Target, a carrier domain-containing protein from Myxococcota: MDATSVNQALKGFITEKLLHGDGADLTDHTPLLEWEIVDSLAMVSLLTFVQKTFGVTIPDAEVSPRNFQSIEALQNLIVNVAQDRPEAADGDTNKGA

Starting antibody Fv, each chain numbered sequentially: VH: EVQLVESGGGLVQPGGSLRLSCAASGFTVSDSNMHWVRQAPGKGLEWVASIFAIFGYTSYADSVKGRFTISADTSKNTAYLQMNSLRAEDTAVYYCARSFRGYFKYWGQGTLVTVSS VL: DIQMTQSPSSLSASVGDRVTITCRASQSIGRRLAWYQQKPGKAPKLLIYSASKLQSGVPSRFSGSRSGTDFTLTISSLQPEDFATYYCQQNYTYPLTFGQGTKVEIK

Predicted structure:
């Protein structure tokens, strides 16, 4: 699974589905949670997209602010889950996003 | 159809405590991003606190950190602002608001808090 | 923290006038700016989001624009119901901050 292709697919989905085509300001570091681009409803759509597009089911323990704060963080999570199952890697929540 | 109704405002002495409520209808508070914004008499708007439905995380203005706590109760469909160690400069009309994509689309009508000895 | 500086603090204009209110951010905020209208005794009402997008139900005489860190709210033909105070607000980073407000009075 190629990180660049994951990045492009995430940007495409977020732009078209979550921002309704308005992705001019979207970068790898855009604060997805603070800007409410990924809210509670959008999270369901995003996880569904990840499963359908990459065949990846993100473990509940990995659904965290640290992993969903940016496209870069989410891209790295998807690549790691697809290659590796780091179940015990992260038990805390990053509130400092 | 979306409605926010604040309550719990009143007169309180400095150092006192007060709990504001924001009762919601037409949407589910626990699925929404909720905020408190205040306006001192004759002054502008000041953001106070936010609670985000996703992960339940919170953020506070520096002027209220450590004194105020924002929370939400799913069973009552209500957001709260617990205000402790109140000061005269906390005197304001307090609005609750619901955001969409970070923009405050829905507002309550406000509740007045007066901190005076 | 990002400071939002509005000008003017107040203005008087006649019905039919073109009114312009400006808001400057102390640093780059992209398009993460809102304009609110507040009438006496009422809660604020969202007019413009994402710097230039008109909120549903807001009359088309209202528009927003951006040039770098300078943002403008324009009322193309002032109406009697537009007597209000207008606030800009950035949501680029926390803490969220508002401009100090611009009071618009009808002559």
């Amino acid at each position: 699974m190629d990180a660049t292709s994951v990045n492009q697919a995430l940007k495409g989905f977020i732009t078209e589905k979550l921002l309704h085509g308005d992705g001019a300001d979207l970068t790898d570091h855009t604060p997805l949670l603070e800007w409410e681009i990924v809210d509670s409803l959008a999270m369901v759509s995003l996880l569904t997209f990840v499963q359908k597009t990459f065949g990846v089911t993100i473990p509940d323990a990995e659904v965290s602010p640290r992993n969903f704060q940016s496209i870069e963080a989410l891209q790295n999570l998807i690549v790691n889950v697809a290659q590796d199952r780091p179940e015990a890697a992260d038990g805390d929540t990053n509130k400092g996003a | 159809e979306v409605q926010l109704v604040e309550s719990g405002g009143g007169l309180v002495q400095p150092g006192g405590s007060l709990r504001l409520s924001c009762a919601a209808s037409g949407f589910t508070v626990s699925d929404s991003n909720m905020h408190w914004v205040r306006q001192a008499p004759g002054k502008g708007l000041e953001w106070v606190a936010s609670i985000f439905a996703i992960f339940g995380y919170t953020s506070y203005a520096d002027s209220v950190k450590g004194r105020f706590t924002i929370s939400a109760d799913t069973s009552k469909n209500t957001a709260y602002l617990q205000m402790n160690s109140l000061r005269a400069e906390d005197t304001a009309v307090y609005y609750c608001a619901r955001s969409f994509r970070g923009y405050f689309k829905y507002w309550g009508q406000g509740t007045l808090v007066t901190v005076s000895s | 923290d990002i400071q939002m500086t509005q000008s003017p603090s107040s203005l008087s204009a006649s019905v039919g006038d073109r009114v312009t209110i400006t808001c400057r951010a102390s640093q780059s905020i992209g398009r993460r700016l809102a304009w609110y209208q507040q009438k006496p005794g009422k809660a604020p009402k969202l007019l413009i989001y994402s710097a230039s997008k008109l909120q549903s139900g807001v009359p088309s005489r209202f528009s927003g624009s951006r040039s770098g860190t300078d943002f403008t709210l324009t009322i193309s033909s002032l109406q009697p119901e537009d007597f209000a105070t207008y606030y800009c607000q950035q949501n680029y980073t926390y803490p969220l901050t508002f401009g100090q407000g611009t009071k618009v009075e009808i002559k």

The site centered on target L33 to D39, a stretch containing W35 and the acidic E34, E36 and D39. Target M43, V63, P65 and F68 formed a hydrophobic patch with L33, facing the heavy chain, while target D22 and D25 faced the light chain. Binding was never measured, and all structures and outcomes here are computed predictions.

## Design 1: heavy 102

Heavy G102→K replaced a CDR-H3 glycine whose backbone hydrogen-bonded to target E36. Predicted affinity was far lower than for the starting antibody, which remained the current lead. The complex could not be modelled reliably. Lysine might seem suited to an acidic neighbor, but there may have been no room for it.

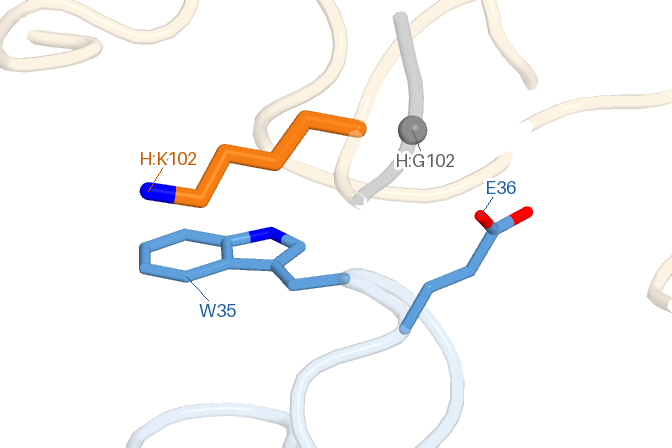
Heavy G102→K beside target W35 and E36, with the old side chain gray, the new one orange and target residues blue. In every panel, a dashed line is a polar contact in that particular model; the description keeps to bonds found in a majority of the models.

## Design 2: light 30

Light G30→L added a side chain at a CDR-L1 position with no persistent hold on the target. The design was superior by the score and became the current lead. Leucine lay against target D25, probably supplying contact surface that glycine lacked, and the backbone of heavy R101 gained a hydrogen bond to target E36.

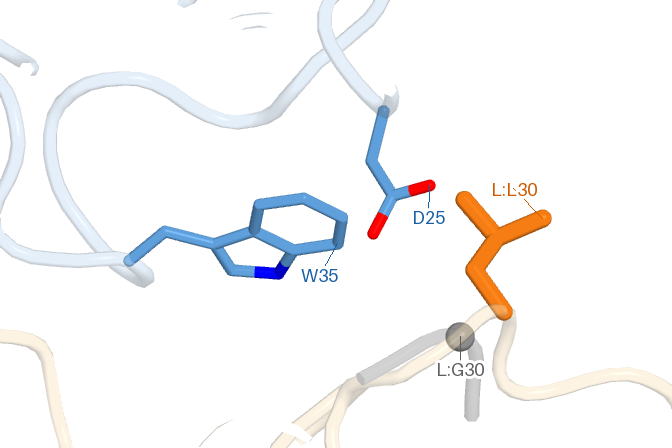
Light G30→L with target D25 and W35.

## Design 3: heavy 55 and 100, light 30 and 31

Heavy F55→Y/F100→K was combined with light L30→R/R31→Y. Heavy F55 had covered target L33, M43 and V63 to P65, and heavy F100 had grazed target E36. Light L30 had touched target D25, and light R31 had formed salt bridges with target D22 and D25.

The result was far inferior by the score and was discarded. Light R30 took over a salt bridge to target D25, but light Y31 could form none, and heavy G102 lost its bond to target E36. Heavy Y55 retained only target L33 and P65, perhaps because its hydroxyl suited the hydrophobic patch poorly. No single replacement could be blamed.

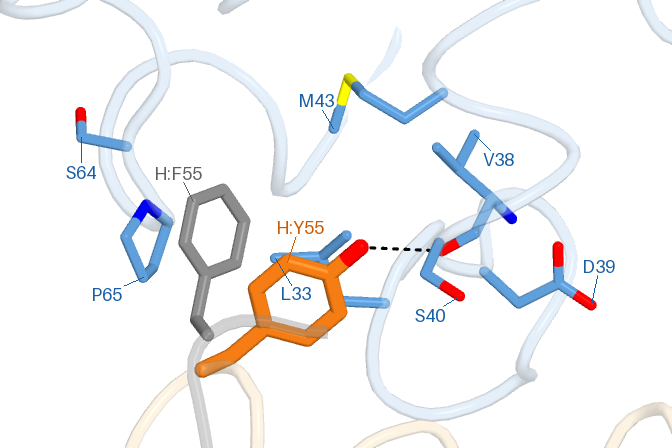
Heavy F55→Y with target L33, V38, D39, S40, M43, S64 and P65.

## Design 4: heavy 33, light 92

Heavy N33→Y came with light Y92→F. The asparagine had hydrogen-bonded to target E36, and the tyrosine had held target W35 through packing and a backbone hydrogen bond.

Predicted affinity rose, making this the current lead. Heavy Y33 spanned target E36, V38 and D39 and bonded to the V38 backbone, while heavy H35 picked up a hydrogen bond to target E36. Light F92 kept both earlier interactions. The broader footprint at heavy 33 was the likelier cause, although neither replacement was tested alone.

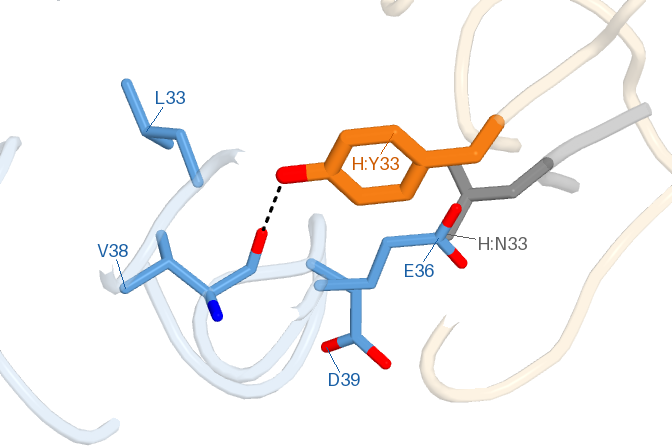
Heavy N33→Y with target L33, E36, V38 and D39.

## Design 5: heavy 101, light 30

Heavy R101→A was paired with light L30→F. The arginine had hydrogen-bonded to target L18 and E36 and rested on target I37; the leucine had touched target D25 and W35.

Lower predicted affinity left the current lead in place. Light F30 kept the leucine's partners, whereas heavy A101 only brushed target W35 and E36. The loss of arginine's reach was the more plausible explanation.

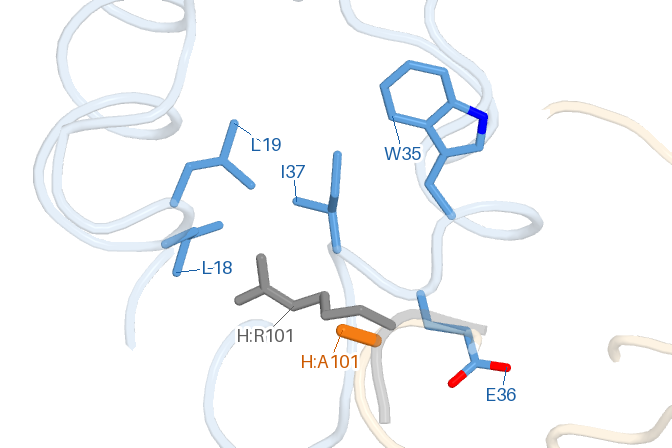
Heavy R101→A with target L18, L19, W35, E36 and I37.

## Design 6: heavy 102

Heavy G102→D put an acid in place of the glycine whose backbone bonded to target E36. By the score it was far inferior, and it was dropped. The backbone bond survived, and the aspartate touched target W35. Repulsion from target E36 was possible, but since lysine had also fared badly, a need for glycine's small size or flexibility explained both results better.

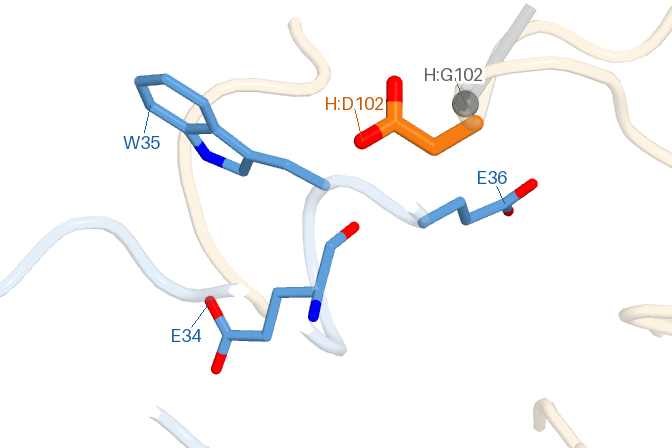
Heavy G102→D with target E34, W35 and E36.

## Design 7: heavy 101, light 92

Heavy R101→K and light F92→N altered the arginine contacting target L18, E36 and I37 and the ring lying against target W35. Predicted affinity was essentially unchanged, so the current lead stayed. Each new residue kept only its backbone hydrogen bond, heavy K101 to target E36 and light N92 to target W35. Those bonds, with the retained positive charge, may have sufficed.

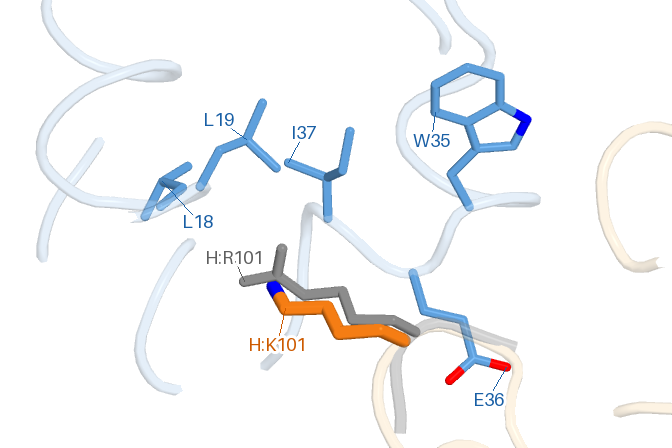
Heavy R101→K with target L18, L19, W35, E36 and I37.

## Design 8: light 91

Light N91→I changed a CDR-L3 residue in marginal contact with target W35. It proved inferior by the score and was not kept. Isoleucine made equally little contact, so the interface did not explain the decline; the branched side chain may have disturbed its own loop.

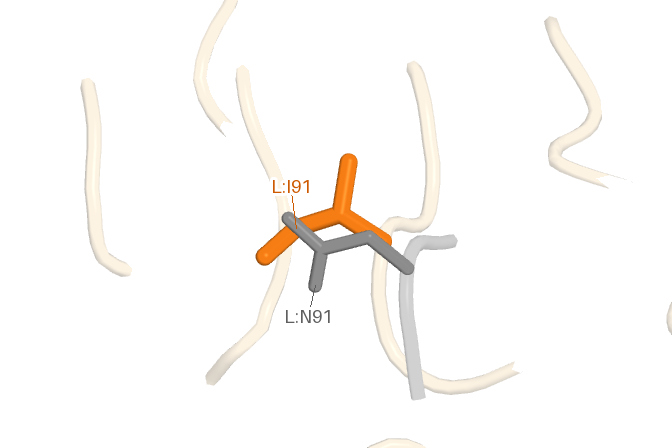
Light N91→I, with no target residue close enough to be drawn.

## Design 9: heavy 33, 52, 57 and 99

Heavy Y33→F/F52→H/Y57→L/S99→A touched all three heavy loops. Heavy Y33 had covered target E36, V38 and D39, heavy F52 target D39, and heavy Y57 target L33 and P65. Heavy S99 had hydrogen-bonded to target E36.

The design was level with the current lead by the score and was not adopted. Hydrogen bonds from heavy 33, 99 and 101 disappeared, and heavy L57 made little contact. New bonds from heavy H52 to the target L33 backbone and from heavy D31 to target S40 may have compensated.

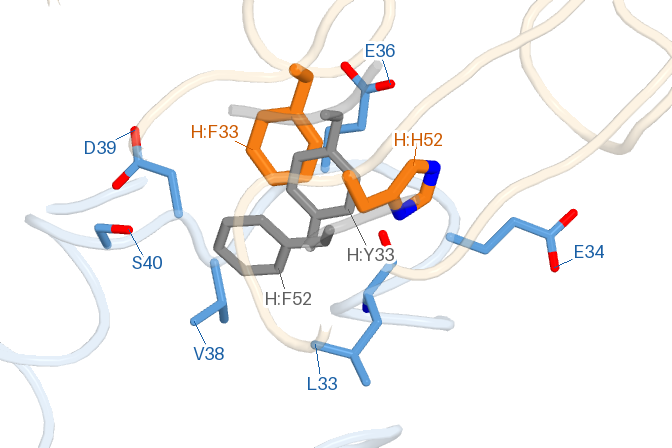
Heavy Y33→F/F52→H with target L33, E34, E36, V38, D39 and S40.

## Design 10: heavy 105, light 96

Heavy K105→H and light L96→W replaced two residues that had no lasting contact with the target. Predicted affinity was higher, and both entered the current lead. Heavy H105 stayed clear of the target, and light W96 only skimmed target E34 and E36. However, heavy Y57 and R101 gained bonds to the backbones of target E34 and E36, respectively, suggesting an indirect effect on how the loops sat.

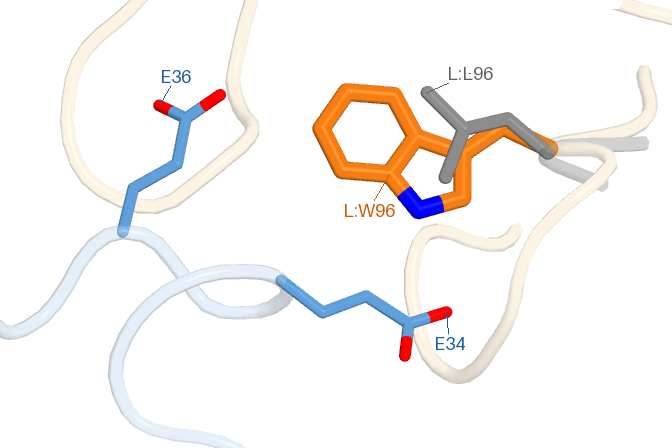
Light L96→W with target E34 and E36.

## Design 11: heavy 33, light 93

Heavy Y33→F/light T93→S changed a ring that covered target E36 and D39 and bonded to the target V38 backbone, and a threonine hydrogen-bonded to target E34. Predicted affinity scarcely moved, and the current lead stood. Both bonds vanished, but heavy F33 still spanned target E36, V38 and D39, implying that the ring mattered more than its hydroxyl.

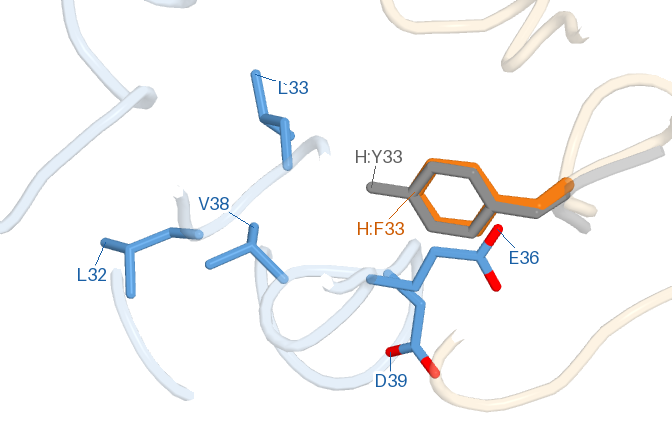
Heavy Y33→F with target L32, L33, E36, V38 and D39.

## Design 12: heavy 31, light 92

Heavy D31→E accompanied light F92→H. The old residues had met target S40 and W35, respectively, each through packing and a backbone hydrogen bond. Comparable by the score, the design did not displace the current lead. Light T93 lost its bond to target E34, but both new residues preserved their predecessors' contacts, probably explaining the tolerance.

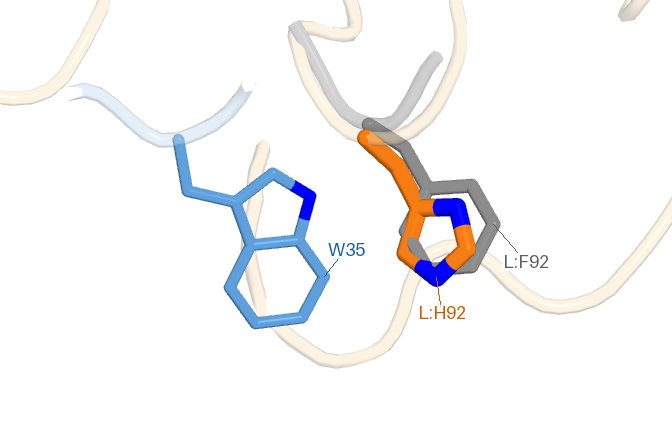
Light F92→H with target W35.

## Design 13: heavy 55, 100 and 101, light 30

Heavy F55→I/F100→P/R101→P was joined by light L30→K. Heavy F55 had filled the hydrophobic patch, heavy F100 had grazed target E36 and D39, and heavy R101 had engaged target L18, E36 and I37. Light L30 had touched target D25 and W35.

Predicted affinity fell, and the design was set aside. Heavy I55 kept the patch except target P65, and light K30 lost target W35. Heavy P101 made no hydrogen bonds. Proline lacks a backbone NH, and two in succession may have distorted CDR-H3, though their effect was not isolated.

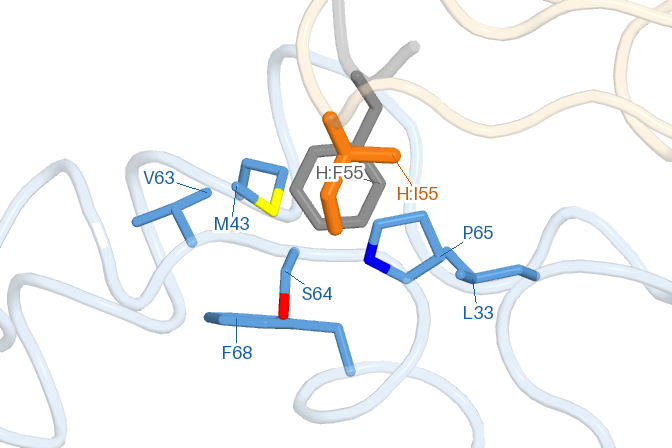
Heavy F55→I with target L33, M43, V63, S64, P65 and F68.

## Design 14: heavy 57, 58, 99 and 104

In heavy Y57→L/T58→I/S99→A/F104→L, the tyrosine had touched target L33 and P65 and bonded to the target E34 backbone, and the serine had bonded to target E36. The other two had no regular target partners.

The combination was superior by the score and became the current lead. Heavy L57 kept the hydrophobic contacts, while both hydrogen bonds were lost, as were those from heavy R101 to target E36. Heavy D31 gained bonds to target S40, and heavy F52 reached target M43. Heavy 57 and 99 had received the same replacements in design 9 without net gain, so context or the noncontacting heavy I58 and L104 may have mattered.

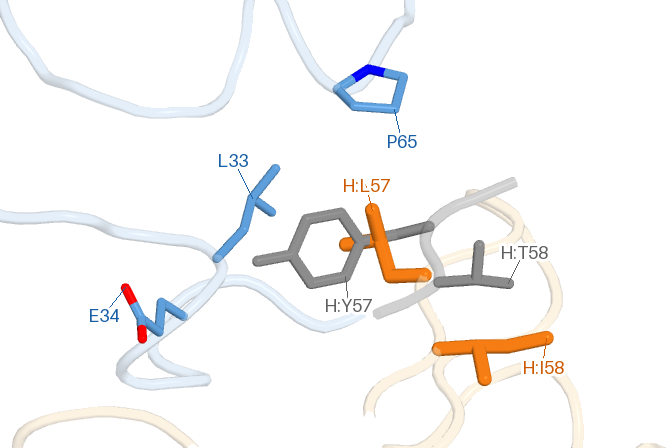
Heavy Y57→L/T58→I with target L33, E34 and P65.

## Design 15: heavy 30, 52 and 54, light 53

Heavy S30→G/F52→Y/I54→F came with light K53→T. Heavy S30 had stood apart from the target, heavy F52 had contacted target D39 and M43, and heavy I54 had brushed target S40 and M43. Light K53 had touched target D22.

With predicted affinity about equal, the current lead was retained. Heavy Y52 bonded to target S40 and heavy F54 took over target M43, but light 50 and 53 both released target D22. Gains and losses may have cancelled.

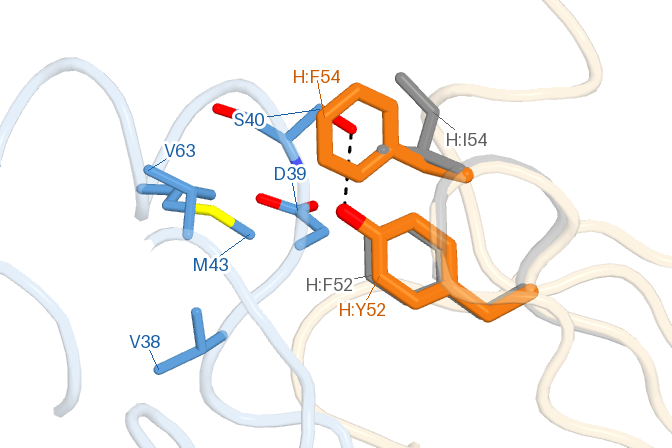
Heavy F52→Y/I54→F with target V38, D39, S40, M43 and V63.

## Design 16: heavy 52, 57 and 101, light 30

Heavy F52→L/L57→N/R101→Y was combined with light L30→M. Heavy F52 had touched target D39 and M43, and heavy L57 target L33 and P65. Heavy R101 had bonded to target L18 and I37 and formed a salt bridge with target D39; light L30 had met target D25 and W35.

The design was inferior by the score and was not carried forward. Light M30 kept its partners, but heavy L52 lost target M43, heavy N57 lost target P65, and heavy Y101 could not form the salt bridge. Heavy D31 also lost bonds to target S40. These losses probably added up.

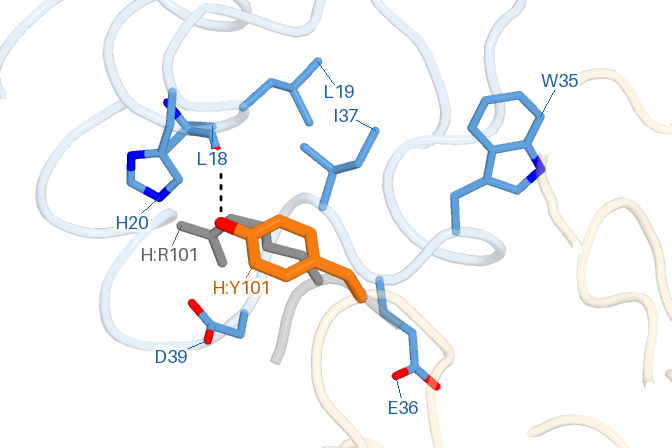
Heavy R101→Y with target L18, L19, H20, W35, E36, I37 and D39.

## What the predictions favored

Design 14 was the best overall, with far higher predicted affinity than the start and a confidently modelled interface. It carried heavy N33→Y/Y57→L/T58→I/S99→A/F104→L/K105→H and light G30→L/Y92→F/L96→W.

Final sequence: VH: EVQLVESGGGLVQPGGSLRLSCAASGFTVSDSYMHWVRQAPGKGLEWVASIFAIFGLISYADSVKGRFTISADTSKNTAYLQMNSLRAEDTAVYYCARAFRGYLHYWGQGTLVTVSS VL: DIQMTQSPSSLSASVGDRVTITCRASQSILRRLAWYQQKPGKAPKLLIYSASKLQSGVPSRFSGSRSGTDFTLTISSLQPEDFATYYCQQNFTYPWTFGQGTKVEIK

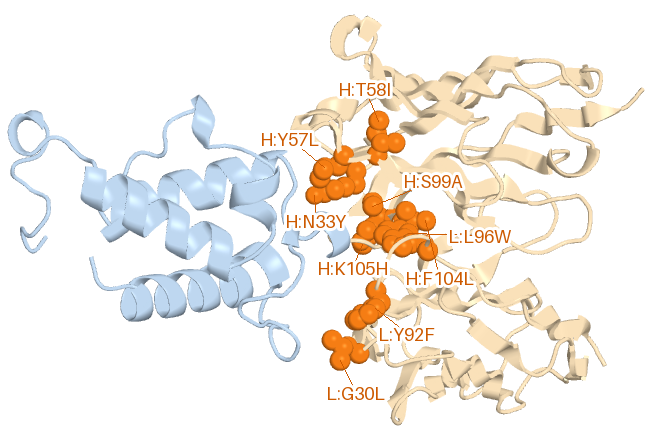
The final complex, with the target pale blue, the binder pale orange and side chains differing from the start as orange spheres.

The predictions favored an aromatic ring at heavy 33 across target E36, V38 and D39, and hydrophobic side chains over the target L33/M43/P65 patch, led by heavy F55 with heavy F52 and L57 alongside. They favored a long, basic residue at heavy 101 near target L18, I37 and D39. On the light chain, L30 beside target D25 and W35 had direct support, and R31 supplied a salt bridge to target D25. Light 92 held target W35 through its backbone and accepted varied side chains, while light W96 lay against target E36.

The clearest things to avoid were a charged residue in place of heavy G102 and isoleucine at light 91. Designs that removed the charge at heavy 101 or replaced heavy F55 also had lower predicted affinity, although always alongside other replacements.